Side-chain swaps in a minibinder against a Phenylobacterium response regulatory domain

The binder covers a helix and several neighbouring loops on a response regulatory domain-containing protein from an unclassified Phenylobacterium. This surface mixes exposed leucines, tyrosines and a proline with acidic and basic side chains. All structures and binding outcomes here are computed, and none has been tested by experiment.

Target sequence, possibly one domain of the protein: MVSSRRLEGKRILIVEDRYLLACDIAREVEALGGEVVGPFRSASQVLEKDNAFDVDLALLDIHLEGEFVYPIAEKLMQIGAPFIFLSGYELEELPEVWRDRMILAKPLTNRALTEALDRLDI

Starting binder, 91 residues: SDEARRDLDDYIEYLKRLMIMEGKEKYVEEFEKIAEGKKEVMLEIYKEFKKEVEGLSEEERREEEEEFMLPLLDPFHPIIRKALEAFLALN

Here is the predicted structure of the unmutated complex.
């Protein structure tokens, strides 16, 4: 088997409020050679830390308990950092303002992430 | 308490979905039986882990998290190598 190091030298923000799922998503990023920023379990944790946005990509779960992830997405847009939304087990429609953004269903696989990276030219 | 059980329940479902996506659905029934029978042990292991990492820096915690998965998944050891190993990077 040949492991892809597609994310070697890249910093990847992860926002996911379910601790064990966050650990698995982090393992997937690390398997591709990426450096994980976080995982953070709340949007407010991320927004309070300016250095959390010094990243090459963000993986943003749309299902955060008690908080919206979209303020993070707004800041990423302002600084020009790419991001991917993560939905639950079935793909969901994003609010209209985010409709054209990339979204992946969980569970997040190496294949799905790699294909998303190709589409984002990362 | 309720948060930890919710986290564990969500993770068990996540693993079942991974098994199905990877064509390992024939092991799902056995996996569910083991999970149902061992959930309280797994929950105790998880709660102890969270206590052990309390107060660590993010970097230190990340290192402990990478090694934690083996103890958590030990109840599934009979099927882990057959069904889960490749996508959890456990081997």

In the starting model, the binder's first helix runs across target Arg18, Leu20, Leu21 and Asp24 and reaches the loops carrying Tyr89 and Pro107. Its second and third helices meet target Tyr19 and Leu20. Each variant is built on the current lead, initially the starting binder, and is compared with it.

The predicted consequence of D7L/L15M/E58L is greatly weakened binding. Binder Asp7 grazes target residues Arg18 to Leu20, Leu15 has no steady contact, and Glu58 forms a salt bridge with target Lys49. The variant has no reliable docking position. Replacing both acids with leucine may sacrifice useful polar contacts, but the three swaps cannot be judged separately.

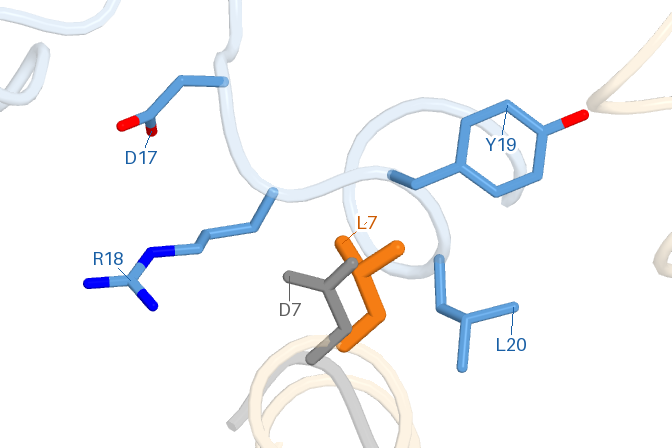
D7L, overlaid on the lead's pose near target Asp17, Arg18, Tyr19 and Leu20, with the old side chain gray, the new one orange and target residues blue. Each close-up shows one of several predicted models, with close polar atoms joined by dashes; some don't hold up in repeat predictions, and the text doesn't count them.

L18Y probably brings a large loss in predicted affinity. Leu18, in the binder's first helix, rests against target Pro107, and with tyrosine there the complex cannot be modelled with confidence. A long, rigid ring with a polar tip may fit poorly where a compact aliphatic side chain meets the proline.

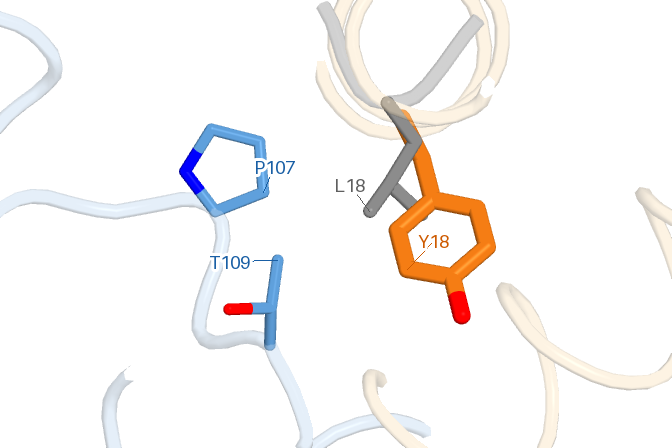
L18Y, overlaid on the lead's pose near target Pro107 and Thr109.

Applied to this binder, E65D is predicted to be highly detrimental. Glu65, in the third helix, hydrogen-bonds to target Tyr19 and lies against both that residue and Cys23. The variant lacks a well-defined binding mode. Aspartate keeps the charge but is one methylene shorter, which suggests that reach matters in this arrangement.

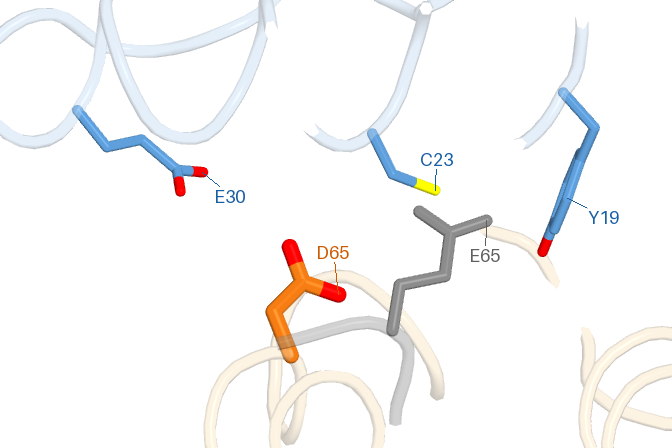
E65D, overlaid on the lead's pose near target Tyr19, Cys23 and Glu30.

Y14K/E22D/L72M results in much weaker predicted binding. Binder Tyr14 sits among target Leu21, Tyr89, Lys106 and Pro107, and hydrogen-bonds to the backbone of target Leu108. Binder Glu22 only brushes target Thr109, while Leu72 touches target Leu20. No dependable complex emerges. Putting a positive charge in place of the ring, next to target Lys106, is a plausible cause, although the other swaps may contribute.

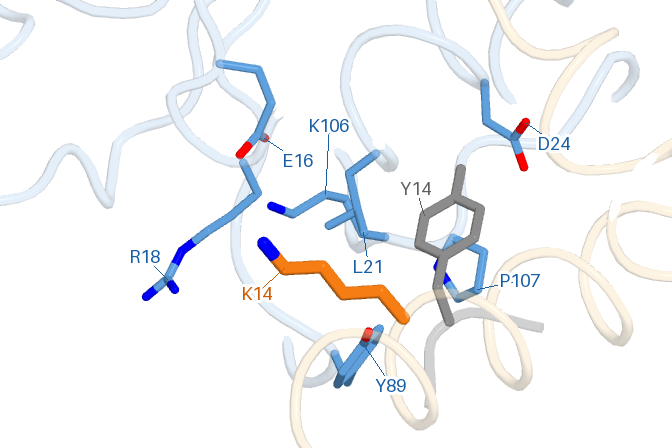
Y14K, overlaid on the lead's pose among target residues including Leu21, Tyr89, Lys106 and Pro107.

For F49W, the likely reading is a loss in computed affinity. Phe49, in the binder's second helix, leans on target Tyr19. Tryptophan keeps the aromatic character, yet the variant's placement is uncertain, perhaps because the larger ring system does not fit the same space.

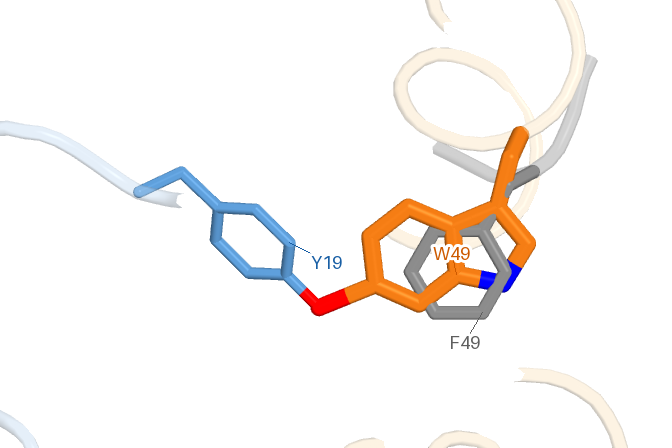
F49W beside target Tyr19.

Y14F is predicted to be very harmful to binding, and it leaves the docking unresolved. Phenylalanine retains the ring that lies against target Leu21 and Pro107 and lacks only the hydroxyl. This single swap therefore suggests that the hydrogen bond from binder Tyr14 to the target's Leu108 backbone is important, and that aromatic packing alone is insufficient.

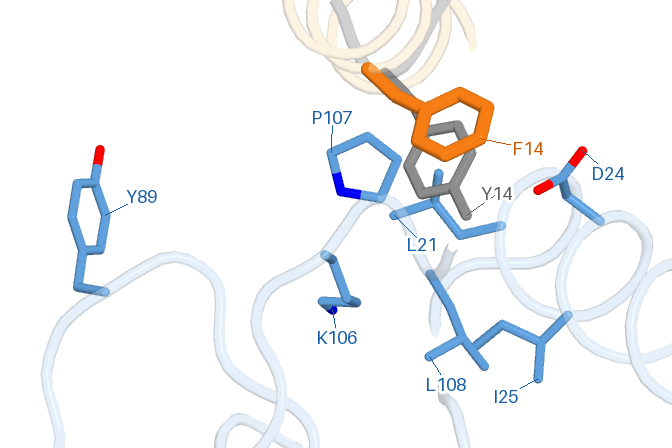
Y14F among target residues including Leu21, Tyr89, Lys106, Pro107 and Leu108.

The modelled consequence of R61Y is sharply weakened binding. Arg61, in the binder's third helix, makes only glancing contact with target Tyr19 and Pro39, yet the tyrosine variant has no trustworthy pose. Such marginal contacts do not explain a loss of this size.

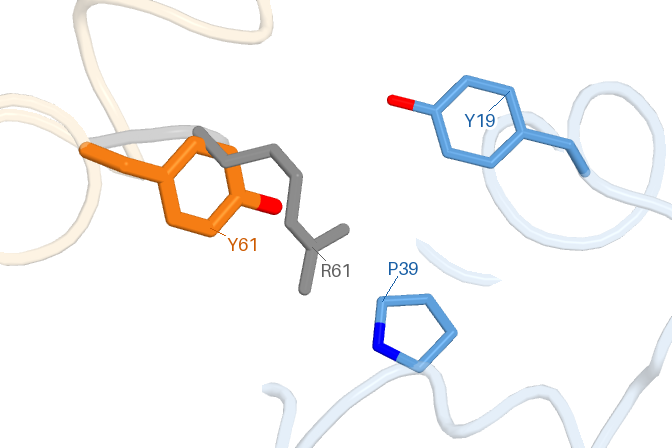
R61Y, overlaid on the lead's pose near target Tyr19 and Pro39.

Y14R most likely means a steep drop in predicted affinity. Arginine can donate hydrogen bonds, but it replaces the binder's tyrosine ring with a flexible, charged chain in a partly nonpolar site beside target Lys106. No convincing complex forms in the model. Together with Y14F, this suggests that the site needs both the ring and its hydroxyl.

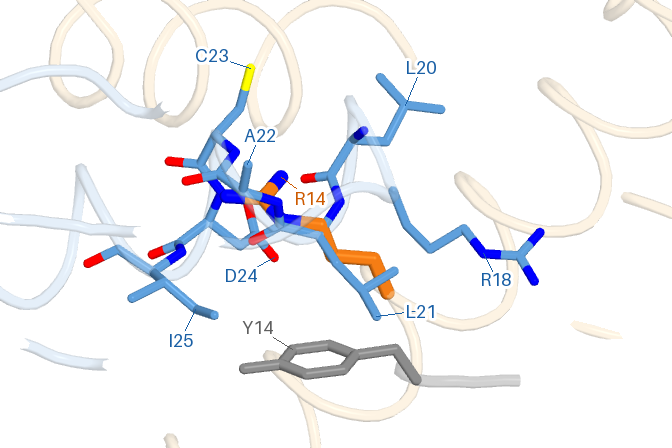
Y14R, overlaid on the lead's pose near target residues including Arg18, Leu21, Asp24 and Ile25.

In this binder, R17E/K50R/F68R is expected to be detrimental. Binder Arg17 lies across target Tyr89 and Pro107, Lys50 has no lasting contact, and Phe68 skims target Leu20. The variant's position is poorly determined. Glutamate may cover the tyrosine and proline less well than arginine does, and F68R introduces charge near a leucine, but neither effect is isolated.

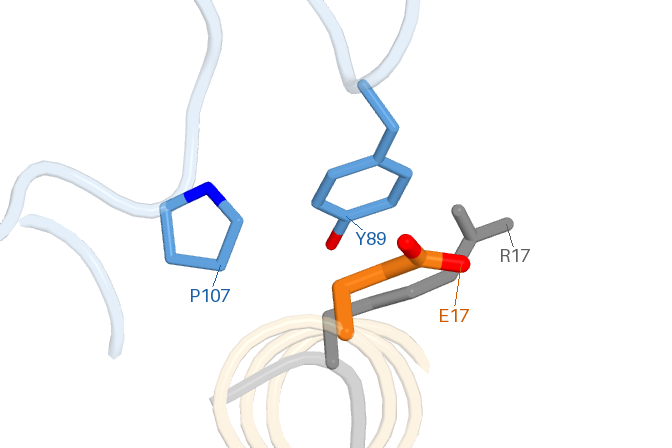
R17E beside target Tyr89 and Pro107.

With D7E/Y14M/L18T, predicted binding weakens greatly and no clear pose remains. All three swaps lie in the binder's first helix. Glutamate lengthens the acid near target Arg18, methionine removes the ring and hydroxyl that reach toward target Leu108, and threonine offers less nonpolar surface to target Pro107. The loss agrees with the other swaps of Tyr14, though it cannot be assigned to that position alone.

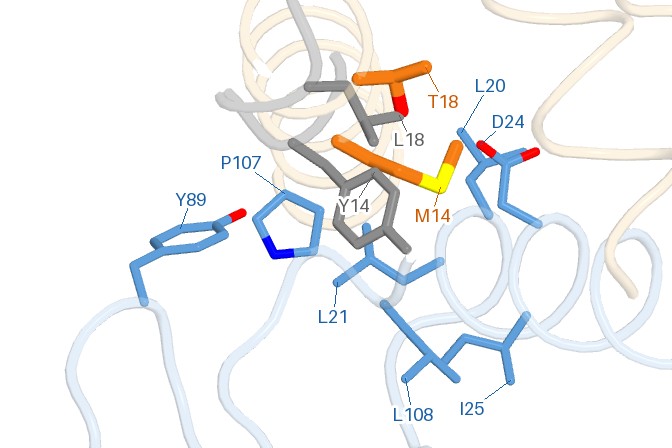
Y14M and L18T, overlaid on the lead's pose near target residues including Leu21, Tyr89, Pro107 and Leu108.

Y14G/Y46W/V53W probably costs a great deal of modelled affinity. Glycine removes the binder's Tyr14 side chain entirely and tends to destabilize helices. In the second helix, tryptophans replace Tyr46, which contacts target Tyr19 and Leu20, and Val53, which just reaches Tyr19. The variant cannot be placed reliably, possibly because a gap at one site combines with crowding at another.

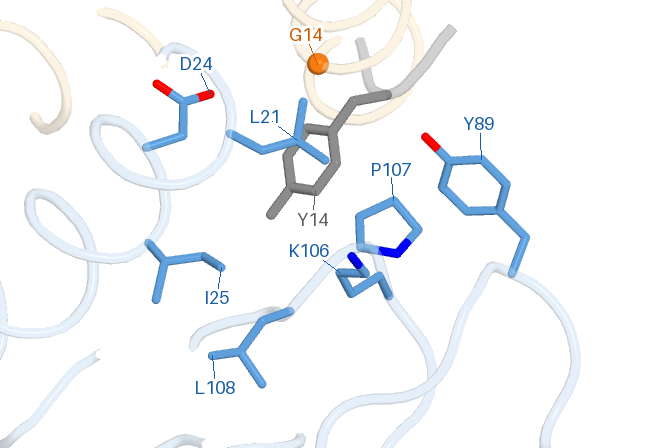
Y14G, overlaid on the lead's pose among target residues including Leu21, Tyr89, Pro107 and Leu108.

M21Q/K50R/R62K is predicted to be neutral for binding. Binder Gln21 touches target Pro107 as methionine does, and Lys62 keeps the salt bridge to target Glu30. Binder Arg50 gains contact with target Tyr19 but also approaches the like charge of target Arg41, and these effects may offset each other. The swaps are tolerated together but are not carried forward.

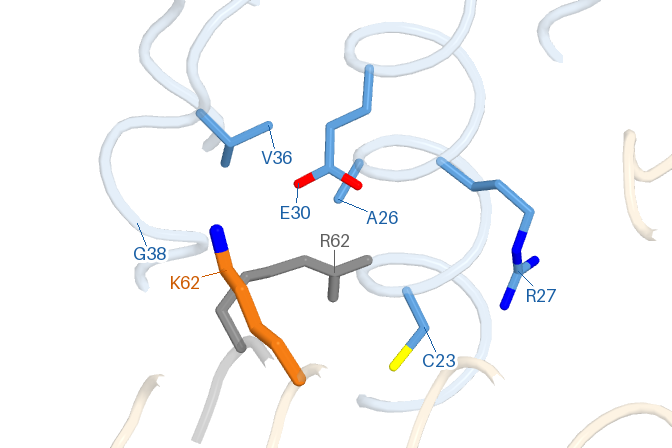
R62K near target residues including Cys23, Arg27 and Glu30.

The computed consequence of L8M is much weaker binding. Leu8, in the binder's first helix, is only at the fringe of target Leu20, and the methionine variant has no settled binding mode. Branched leucine may support the local packing better than a flexible chain, but the contacts do not account for so large a change.

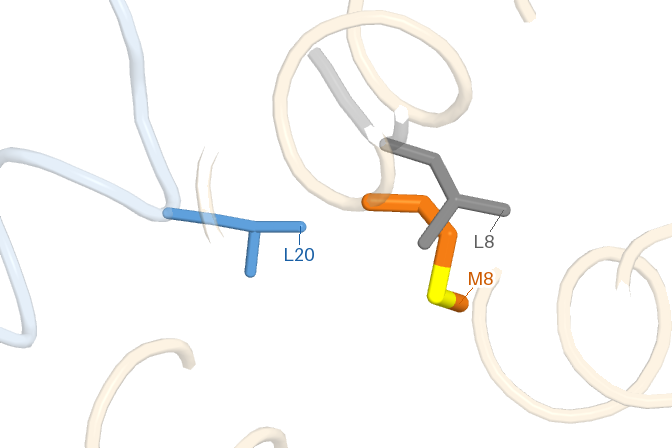
L8M, overlaid on the lead's pose beside target Leu20.

For L8F/R17E/E65A, the prediction points to a major loss in affinity. Phenylalanine adds bulk near target Leu20, glutamate replaces the arginine lying on target Tyr89 and Pro107, and alanine cannot make the hydrogen bond from binder Glu65 to target Tyr19. The docking is again uncertain. The result is consistent with E65D and L8M, although the share of each swap is unknown.

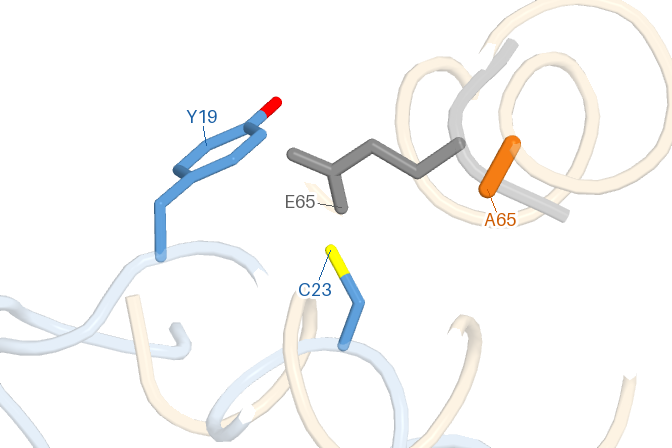
E65A, overlaid on the lead's pose near target Tyr19 and Cys23.

D10S/Y14H/L88E is expected to work against binding, and it yields no secure pose. Serine cannot form the salt bridge that binder Asp10 makes with target Arg18. Histidine is aromatic and polar, but may be too short to reach the target's Leu108 backbone as tyrosine does. Binder Leu88 hydrogen-bonds to target Arg27 through its backbone, so the effect of changing its side chain is less clear.

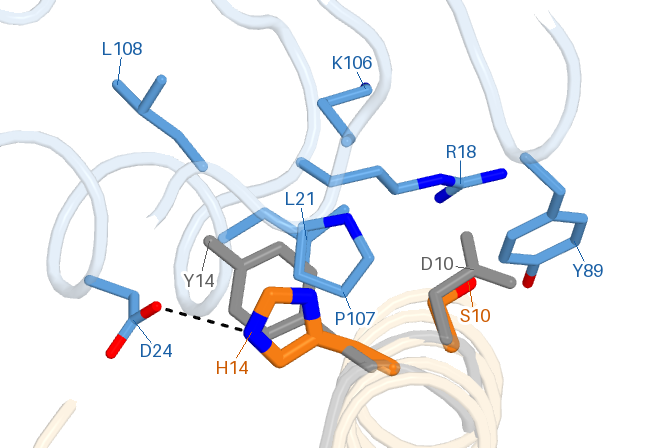
Y14H and D10S near target residues including Arg18, Tyr89, Pro107 and Leu108.

The predicted consequence of M21L/L70I/H77Y is strengthened binding. Binder Leu21 keeps methionine's contact with target Pro107 and adds one with Thr109. Positions 70 and 77, in the third helix, have no steady target contact before or after the swaps. Better packing against the proline loop is a possible explanation, but indirect effects of Ile70 or Tyr77 cannot be excluded. This variant becomes the current lead.

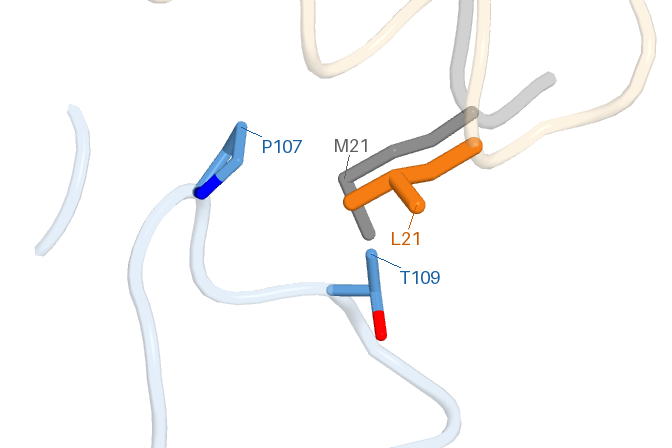
M21L beside target Pro107 and Thr109.

E30R probably gives a large gain in predicted affinity. Position 30 of the binder, in its second helix, has no steady target contact as either glutamate or arginine, but the pose shifts. Binder Asp7 now packs against target Arg18, Tyr14 against Asp24, and Ile70 against Tyr19. Meanwhile, binder Leu21 loses its contact with target Thr109, Tyr46 with Leu20, and Phe49 with Tyr19. The charge reversal may act through the binder's own helix packing or overall charge, though the contacts do not establish how. The swap is kept in the current lead.

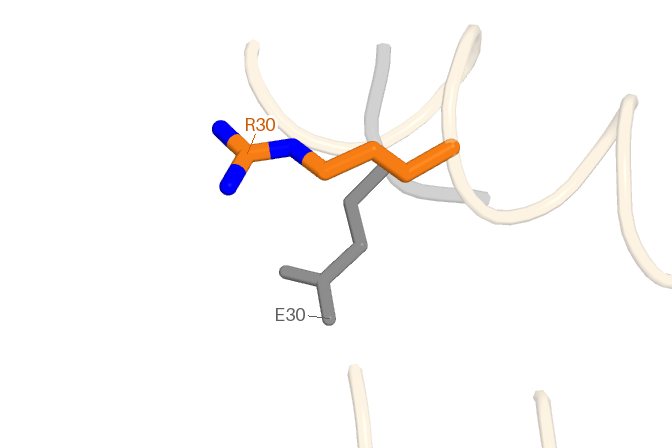
E30R in the binder, with no target residue close enough to be drawn.

Applied to this lead, L8R/D10S/F76Y is predicted to be strongly detrimental. Binder Leu8 and Phe76 both pack against target Leu20 in the lead, whereas Arg8 only grazes it and Tyr76 makes no steady contact. Ser10 loses aspartate's salt bridge and packing with target Arg18, leaving only faint contacts. The loss plausibly reflects both poorer nonpolar cover of the leucine and the missing charge pair.

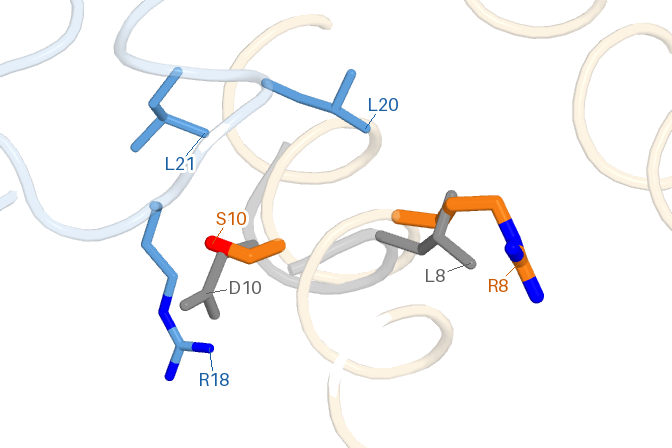
D10S and L8R near target Arg18, Leu20 and Leu21.

Y11R leads to greatly weakened binding in the model. Binder Tyr11 lies across target Leu20, Leu21 and Asp24 and hydrogen-bonds to the aspartate. Arginine could in principle pair with that acid, yet the variant has no credible docking position. A flat ring with a polar tip seems better suited to covering the leucines while also reaching the aspartate.

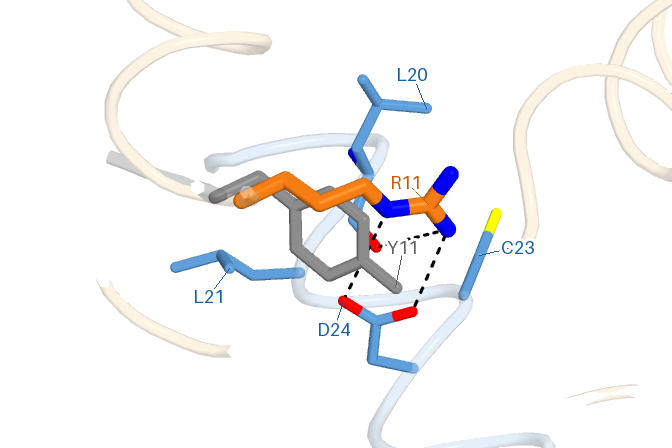
Y11R beside target Leu20, Leu21, Cys23 and Asp24.

The best design overall carries M21L/E30R/L70I/H77Y. It is predicted to bind far better than the starting binder, and its interface is modelled with confidence.

Final binder: SDEARRDLDDYIEYLKRLMILEGKEKYVERFEKIAEGKKEVMLEIYKEFKKEVEGLSEEERREEEEEFMIPLLDPFYPIIRKALEAFLALN

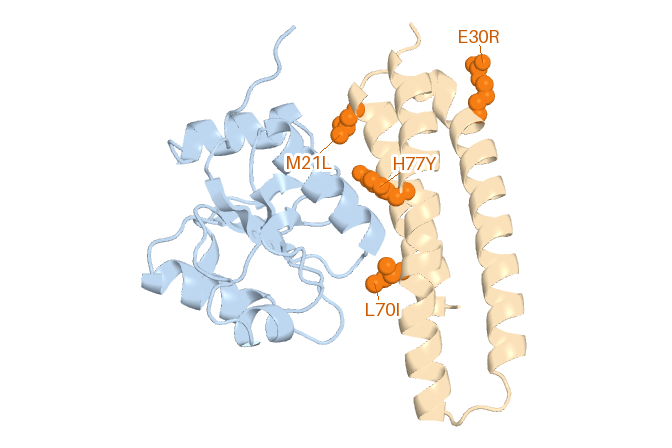
The whole final complex, with the target pale blue, the binder pale orange and side chains that differ from the start shown as orange spheres.

The predictions favor a binder whose first helix presents two tyrosines. Tyr11 covers target Leu20 and Leu21 and hydrogen-bonds to Asp24, while Tyr14 packs between target Leu21 and the Pro107 loop and hydrogen-bonds to the Leu108 backbone. Binder Arg17, Leu18 and Leu21 surround target Pro107, with Arg17 and Glu13 also lying on target Tyr89. Acids suit the basic edge of the site, where binder Asp10 pairs with target Arg18 and Glu3 with Arg41. Binder Asp7 adds hydrogen bonds to the backbone of target Tyr19 and Leu20.

Around target Tyr19 and Leu20, the final model favors mostly nonpolar side chains, supplied by binder Leu8, Ile70, Leu73, Phe76 and Tyr77. At the margins, binder Asp74 hydrogen-bonds to target Tyr19 and Arg81 pairs with target Asp24. Several of these third-helix contacts are absent from the starting model and have not been probed individually. Arginine is favored at binder position 30 despite lying outside the interface.

The predictions argue against replacing Tyr14, even with phenylalanine, against arginine at position 11, and against tyrosine at position 18. They also disfavor making the cover of target Leu20 more polar while removing the acid opposite target Arg18. In the starting pose, even the modest swaps L8M, F49W and E65D lower predicted binding, so chemical similarity alone is a poor guide to what this surface accepts.